Client: How does a small protein grip a site made mostly of loops, where tyrosines and histidines offer both flat rings and polar groups, with charged residues alongside? My target is a protein-tyrosine-phosphatase from Suttonella ornithocola, and my binder is a 64-residue minibinder.

Target sequence: MKIITLCTGNICRSPMAEGLLRALLKQAKLTHIQTDSAGTHDYHPRHKPDSRAISVMRKHGYDISDLRARVLTTADTLPADSIIMAATNAHRRHAEQLKAQINGQAQIIKLLDHHPDTSKQGQDLADPYYGDERDFEDTYQSLIAALTSFVNTLNKRP

Starting binder: NSIEAEFEAMPDEPLDALRHRLHSDYLDGLSTPELNRQRELAFAILRRRYRRAKRQQHHGGQAA

Consultant: It has to make up for the water it strips from those polar groups. The structures and outcomes I describe are all computed, and experiments could tell a different story. Each round is compared with the parent, the best design so far. Your starting binder has no reliable placement on the target.

Client: Is A63G, in the binder's tail, bad news for binding? The alanine has no known partner.

Consultant: Neither good nor bad, by prediction. The binder still finds no definite position, and the parent stays.

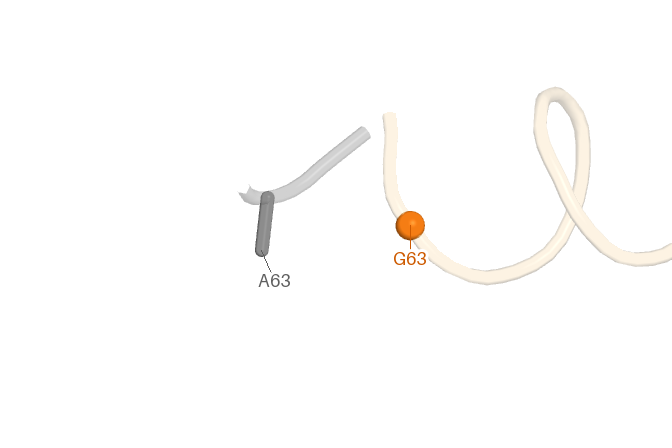
Close-up of A63G with the old binder laid onto the new pose, in a scheme of gray for old side chains, orange for new and blue for target residues, none being near enough to draw here. Each close-up shows one of several predicted models, with close polar atoms joined by dashes; the text follows the consensus of the predictions, so the two can differ.

Client: Does F43Q, in helix 3, make it a weaker binder? That phenylalanine has no assignable contacts either.

Consultant: Yes, weaker in the model, so F43 stays. Neither version docks convincingly, so contacts cannot explain the loss.

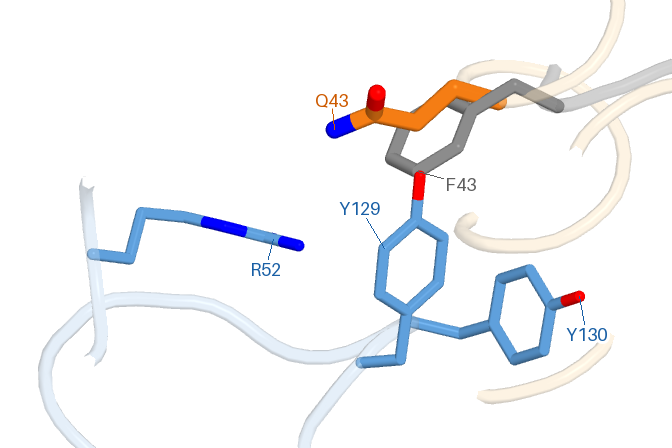
F43Q with target R52, Y129 and Y130.

Client: Might F43W, replacing the same phenylalanine, be expected to bind more poorly?

Consultant: No, it should bind far better, and it becomes the parent. The binder now has a credible pose, with W43 against target Y129 and Y130. A broad aromatic face plausibly suits those rings better than glutamine does, though that does not explain why phenylalanine gave no clear pose.

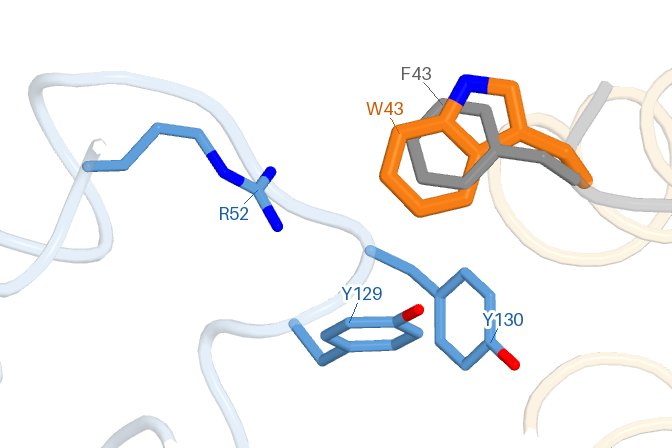
F43W with target R52, Y129 and Y130.

Client: D28N+H59K: good idea or bad? D28, in helix 2, hydrogen-bonds to target H47, while H59, at the end of helix 3, has no lasting contact.

Consultant: Bad idea; predicted binding drops sharply and the pose becomes uncertain, so we keep neither. I suspect the histidine prefers a carboxylate to a neutral amide, but this round cannot separate the two substitutions.

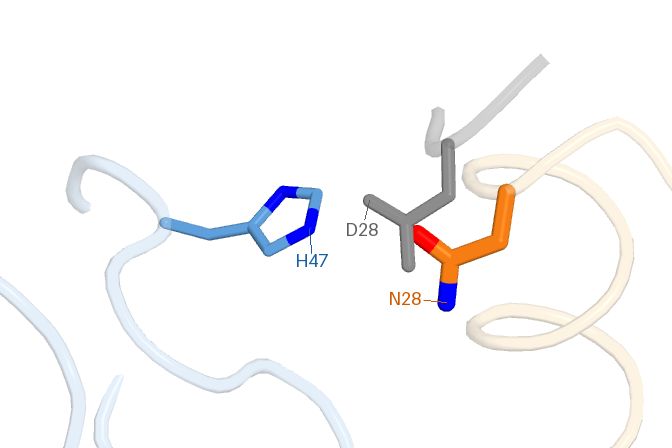
D28N with target H47.

Client: Could L27I+Y50A weaken the interaction? L27, in helix 2, rests on target H47. Y50, in helix 3, lies against target Y130, G131 and D135 and hydrogen-bonds to that aspartate.

Consultant: Yes, the model weakens it greatly and no longer settles on a pose. Alanine supplies neither ring nor hydroxyl, and isoleucine's branch near the backbone may suit the helix less well. Either could contribute, and both are dropped.

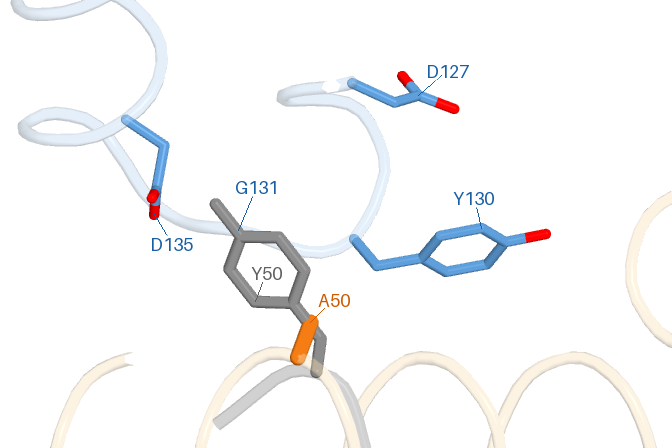
Y50A with target D127, Y130, G131 and D135.

Client: In what direction, if any, would R19H+A63G move binding? R19, in helix 2, hydrogen-bonds to target Y129 and touches Y130, while A63 has no steady partner.

Consultant: Upward, the prediction says, and the pair joins W43 in the parent. H19 keeps the hydrogen bond and packs against both tyrosines. Binder H23 also gains contact with target H44, while binder R47 stops packing on Y130. A compact polar ring may fit here better than a long arginine. G63 stays clear of the target, so H19 is the likelier cause, though it is not tested alone.

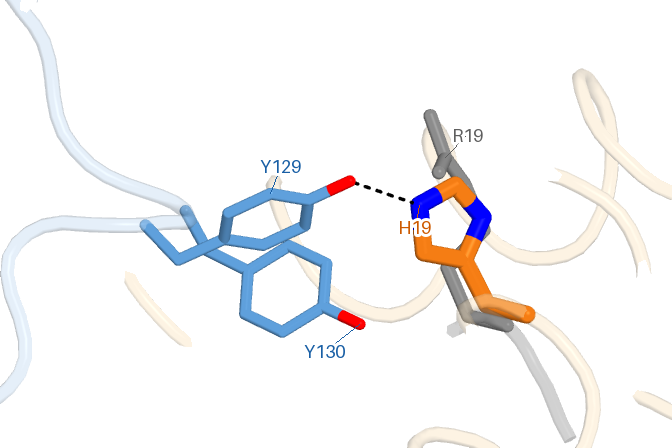
R19H with target Y129 and Y130.

Client: Is S24D bad news? This helix 2 serine hydrogen-bonds to the backbone of target Y43.

Consultant: Yes, bad news for predicted binding, so the serine stays. D24 presses against target H44 and the backbone bond is gone. A charged group may be costly to shield from water there.

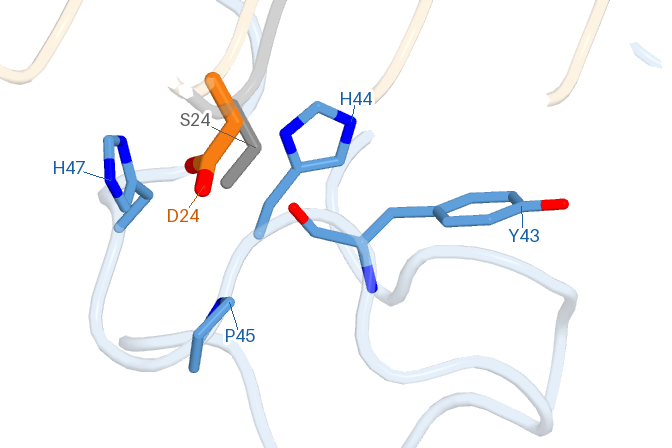
S24D with target Y43, H44, P45 and H47.

Client: Does R47K weaken the binder? This helix 3 arginine hydrogen-bonds to the backbone of target Y130 and G131, near the positive charge of target R52.

Consultant: Yes, it is predicted to be weaker, and we keep arginine. Lysine holds only the G131 bond and still sits near R52. Arginine's wide guanidinium group can probably bridge two backbone sites where a single amine reaches one.

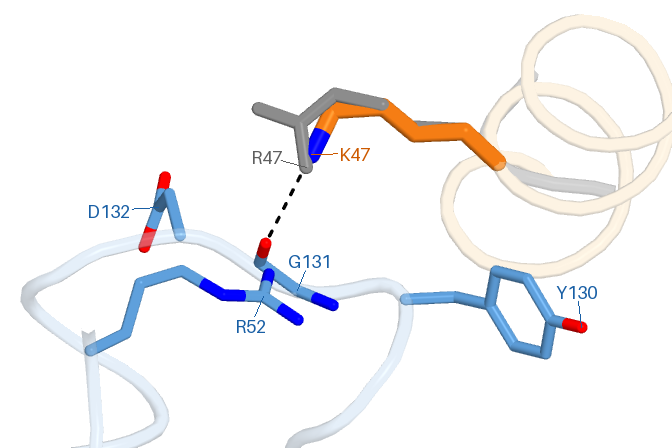
R47K with target R52, Y130, G131 and D132.

Client: Might H23K+S24D bind more poorly? In helix 2, H23 lies on target H44, and S24 has its bond to the target Y43 backbone.

Consultant: Yes, much poorer binding is expected, so the parent stands. K23 still touches H44 and forms a salt bridge with target D50, D24 packs on Y43, and binder R47 regains contact with Y130. The loss exceeds that of S24D alone, suggesting that the lysine adds harm despite its new charge pairing.

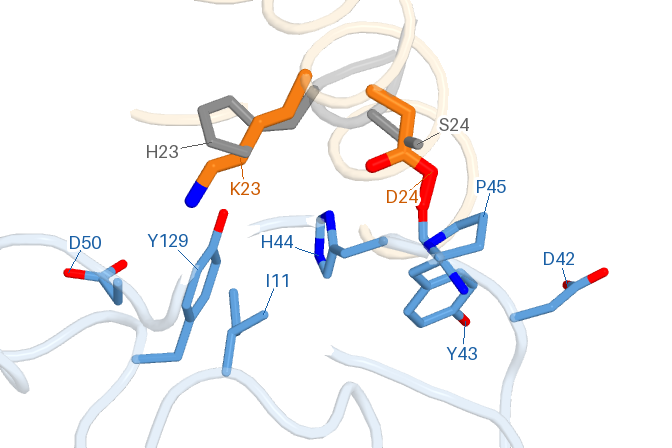
H23K+S24D with target I11, Y43, H44, D50 and Y129.

Client: L27Q: good idea or bad? The leucine leans on target H47.

Consultant: Neither, really. Modelled binding holds steady and L27 stays. Glutamine keeps the packing and adds a hydrogen bond to H47, while binder H23 loses its contact with H44. The changes may cancel, or the new bond may merely replace one to water.

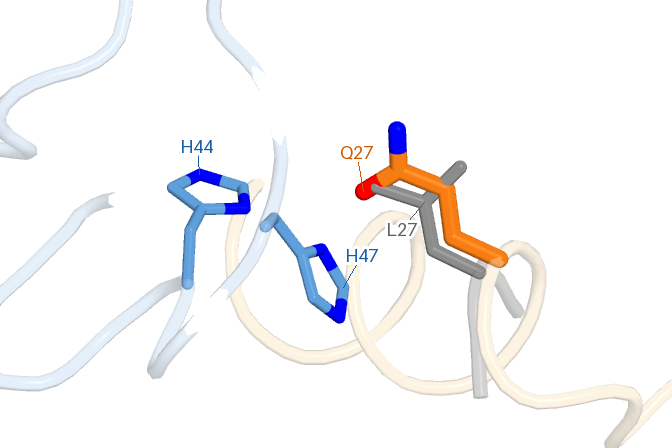
L27Q with target H44 and H47.

Client: Could D16N+H23K weaken the interaction? D16, in helix 2, packs against and hydrogen-bonds to target Y130, and H23 touches target H44.

Consultant: Yes, the predicted loss is large, and neither is kept. N16 preserves both contacts. K23 touches H44, pairs with target D50 and hydrogen-bonds to Y129, and binder R47 again packs on Y130. Those contacts do not explain the loss. Both pairs containing H23K fare poorly, which casts suspicion on burying a lysine there, but removing the charge of D16 may also matter.

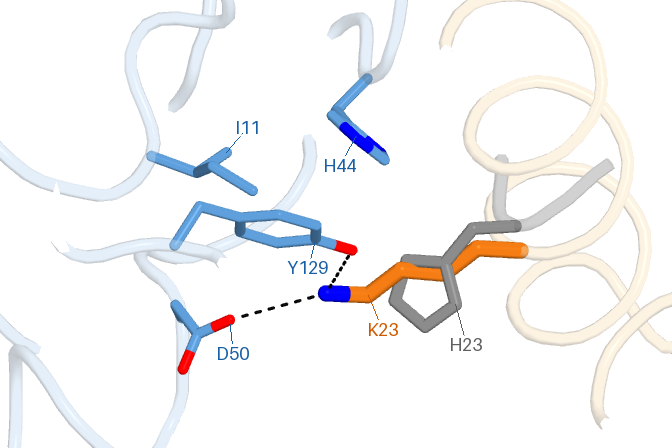
H23K with target I11, H44, D50 and Y129.

Client: Which way, if any, would S24A move binding? It removes the hydroxyl that bonds to the target Y43 backbone.

Consultant: It stays put in the prediction, and so does the parent. Alanine only grazes target Y43, H44 and H47. The serine's hydrogen bond therefore seems dispensable, and aspartate's trouble is more likely its charge or size.

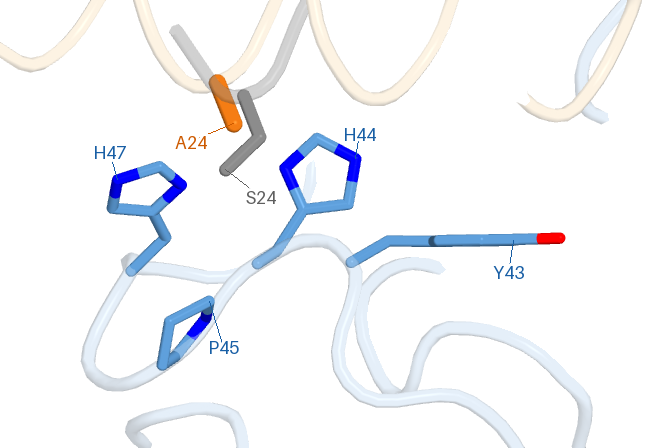
S24A with target Y43, H44, P45 and H47.

Client: Is L46D+R47F bad news? In helix 3, L46 packs against target Y130, and R47 bonds to the backbone of Y130 and G131.

Consultant: Yes, very bad news in the model, with no dependable pose left, so both are dropped. Aspartate puts a charge where a hydrocarbon met a ring, and phenylalanine's side chain cannot make the backbone bonds. Either could be responsible.

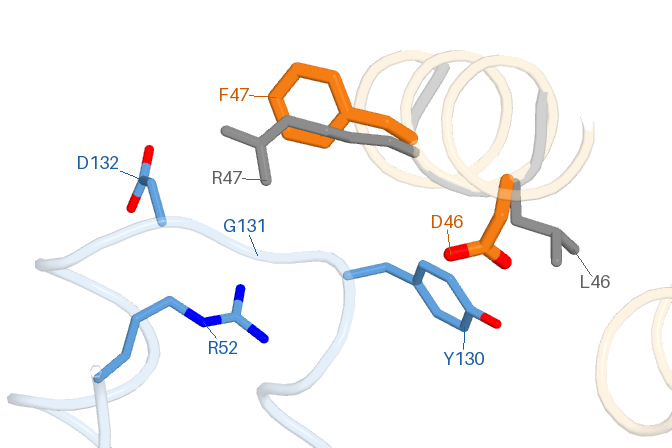
L46D+R47F laid onto the earlier design's pose, with target R52, Y130, G131 and D132.

Client: Does W43F, restoring the original residue, make a weaker binder? The tryptophan sits against target Y129 and Y130.

Consultant: Not weaker; it is predicted to be stronger, and it becomes the parent. F43 covers the same tyrosines, while binder A17 now meets target Y43 and binder R47 packs on Y130. Perhaps with H19 present, the smaller ring lets the helices sit closer. The starting binder had this same phenylalanine without a clear pose, so the preferred ring seems to depend on the rest of the design.

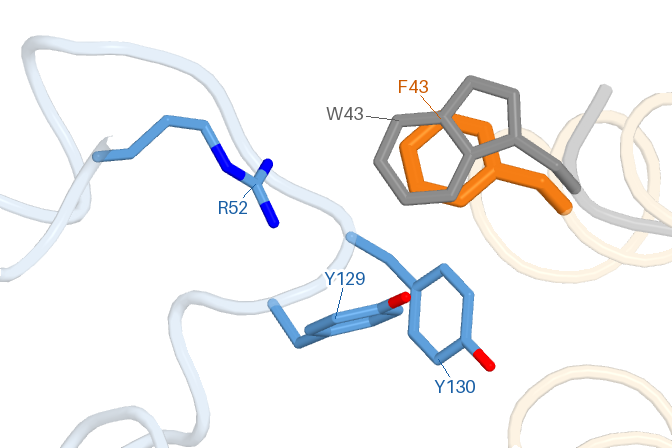
W43F with target R52, Y129 and Y130.

Client: Might S24D bind more poorly in this parent? Here the serine only brushes target Y43, H44 and H47.

Consultant: Yes, poorer binding is expected again, and S24 stays. Aspartate packs on Y43 and H44 and even hydrogen-bonds to H47. That apparently does not repay the cost of fitting a carboxylate among those rings.

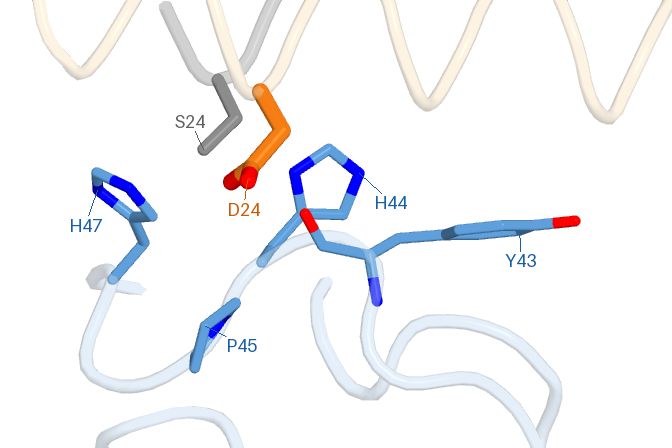
S24D with target Y43, H44, P45 and H47.

Client: Q62E: good idea or bad? This tail glutamine makes no sustained contact with the target.

Consultant: Neither; computed binding holds steady, and the parent is unchanged. The glutamate finds no partner either, so its charge probably stays in water.

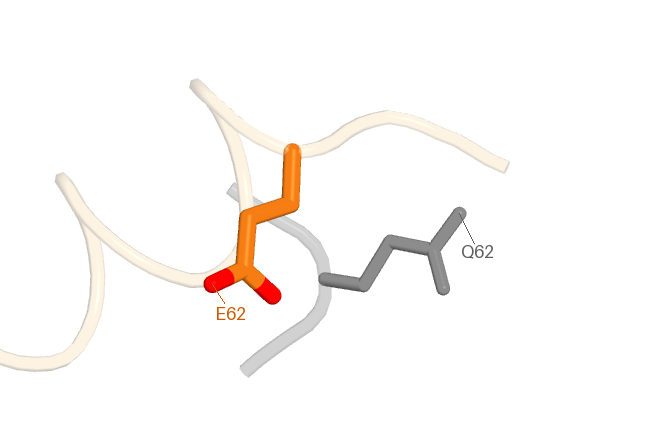
Q62E with the old binder laid onto the new pose and no target residue near enough to draw.

Client: Could H59K alone weaken the interaction? The histidine still has no regular partner on the target.

Consultant: Unlikely; predicted binding stays similar, and we keep H59. The lysine makes no steady contact, though binder A17 loses touch with target Y43. This points toward D28N as the cause of the loss with D28N+H59K, although the parent has changed since then.

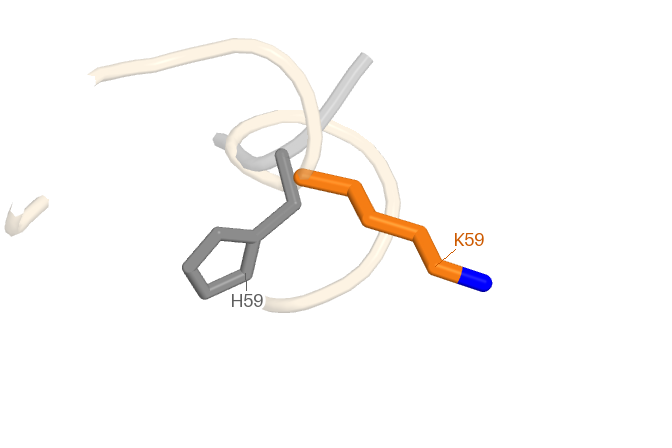
H59K with the old binder laid onto the new pose and no target residue near enough to draw.

Client: In what direction, if any, would L46V move binding? The leucine packs against target Y130.

Consultant: Steeply downward in the prediction, so leucine stays. Valine still touches Y130, but binder A17 leaves target Y43 and binder R47 moves away from target R52. The shorter, branched side chain may fill the space poorly and shift the whole binder. With the L46D+R47F result, it suggests a need for both hydrophobicity and reach.

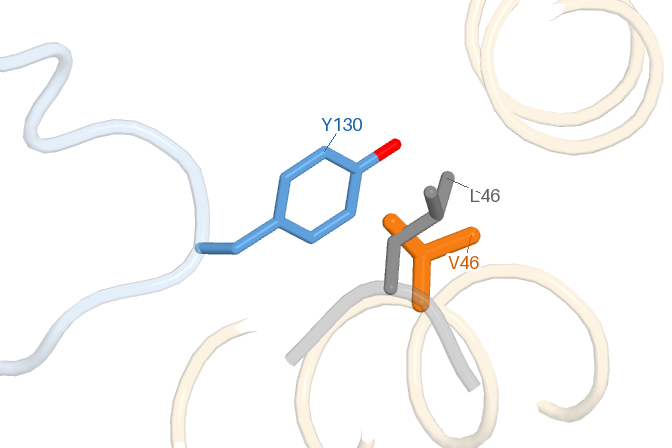
L46V with target Y130.

Client: Is G61I+Q62E bad news? Neither tail residue holds on to the target.

Consultant: No, neither good nor bad for modelled binding, and the parent stays. Both new side chains also lack steady contacts, which probably explains the indifference.

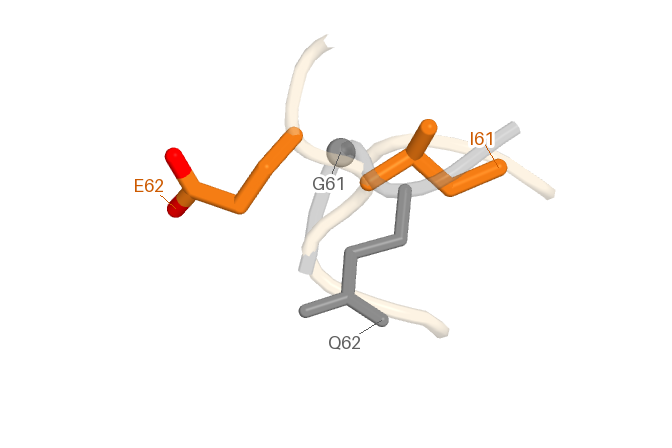
G61I+Q62E with the old binder laid onto the new pose and no target residue near enough to draw.

Client: Which design comes out best overall?

Consultant: The starting binder with R19H+A63G, position 43 having returned to phenylalanine. It is predicted to bind far better than the start, with a confidently modelled interface.

Final binder: NSIEAEFEAMPDEPLDALHHRLHSDYLDGLSTPELNRQRELAFAILRRRYRRAKRQQHHGGQGA

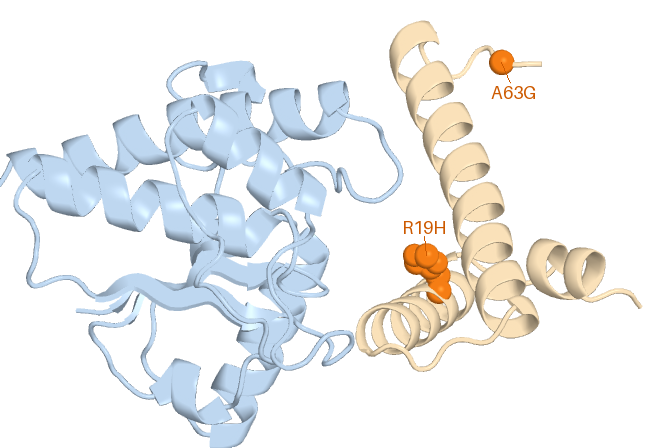
The final complex, with the target pale blue, the binder pale orange and side chains that differ from the start as orange spheres.

Client: So what does this target want from a binder?

Consultant: The predictions favor surrounding target Y129 and Y130 from two helices. On the binder, that means histidine at 19, an aromatic ring at 43, preferably phenylalanine once H19 is present, and a full-length leucine at 46. Arginine at 47 bonds to the target backbone, and D16 bonds to Y130. Further along, binder Y50 and K54 meet target D135 through a hydrogen bond and a salt bridge, though neither is tested alone.

Against target Y43, H44 and H47, the favored binder offers A17, H20, H23 and D28, of which the first two are never varied. Position 24 accepts a small neutral serine or alanine, and 27 takes leucine or glutamine. The tail tolerates the changes tried.

The predictions argue against aspartate at binder position 24, glutamine at 43, valine at 46 and lysine at 47, and less certainly against lysine at 23 or asparagine at 28. An extra hydrogen bond or salt bridge is no guarantee of a predicted gain here, and the fit around the target's rings appears to count for more.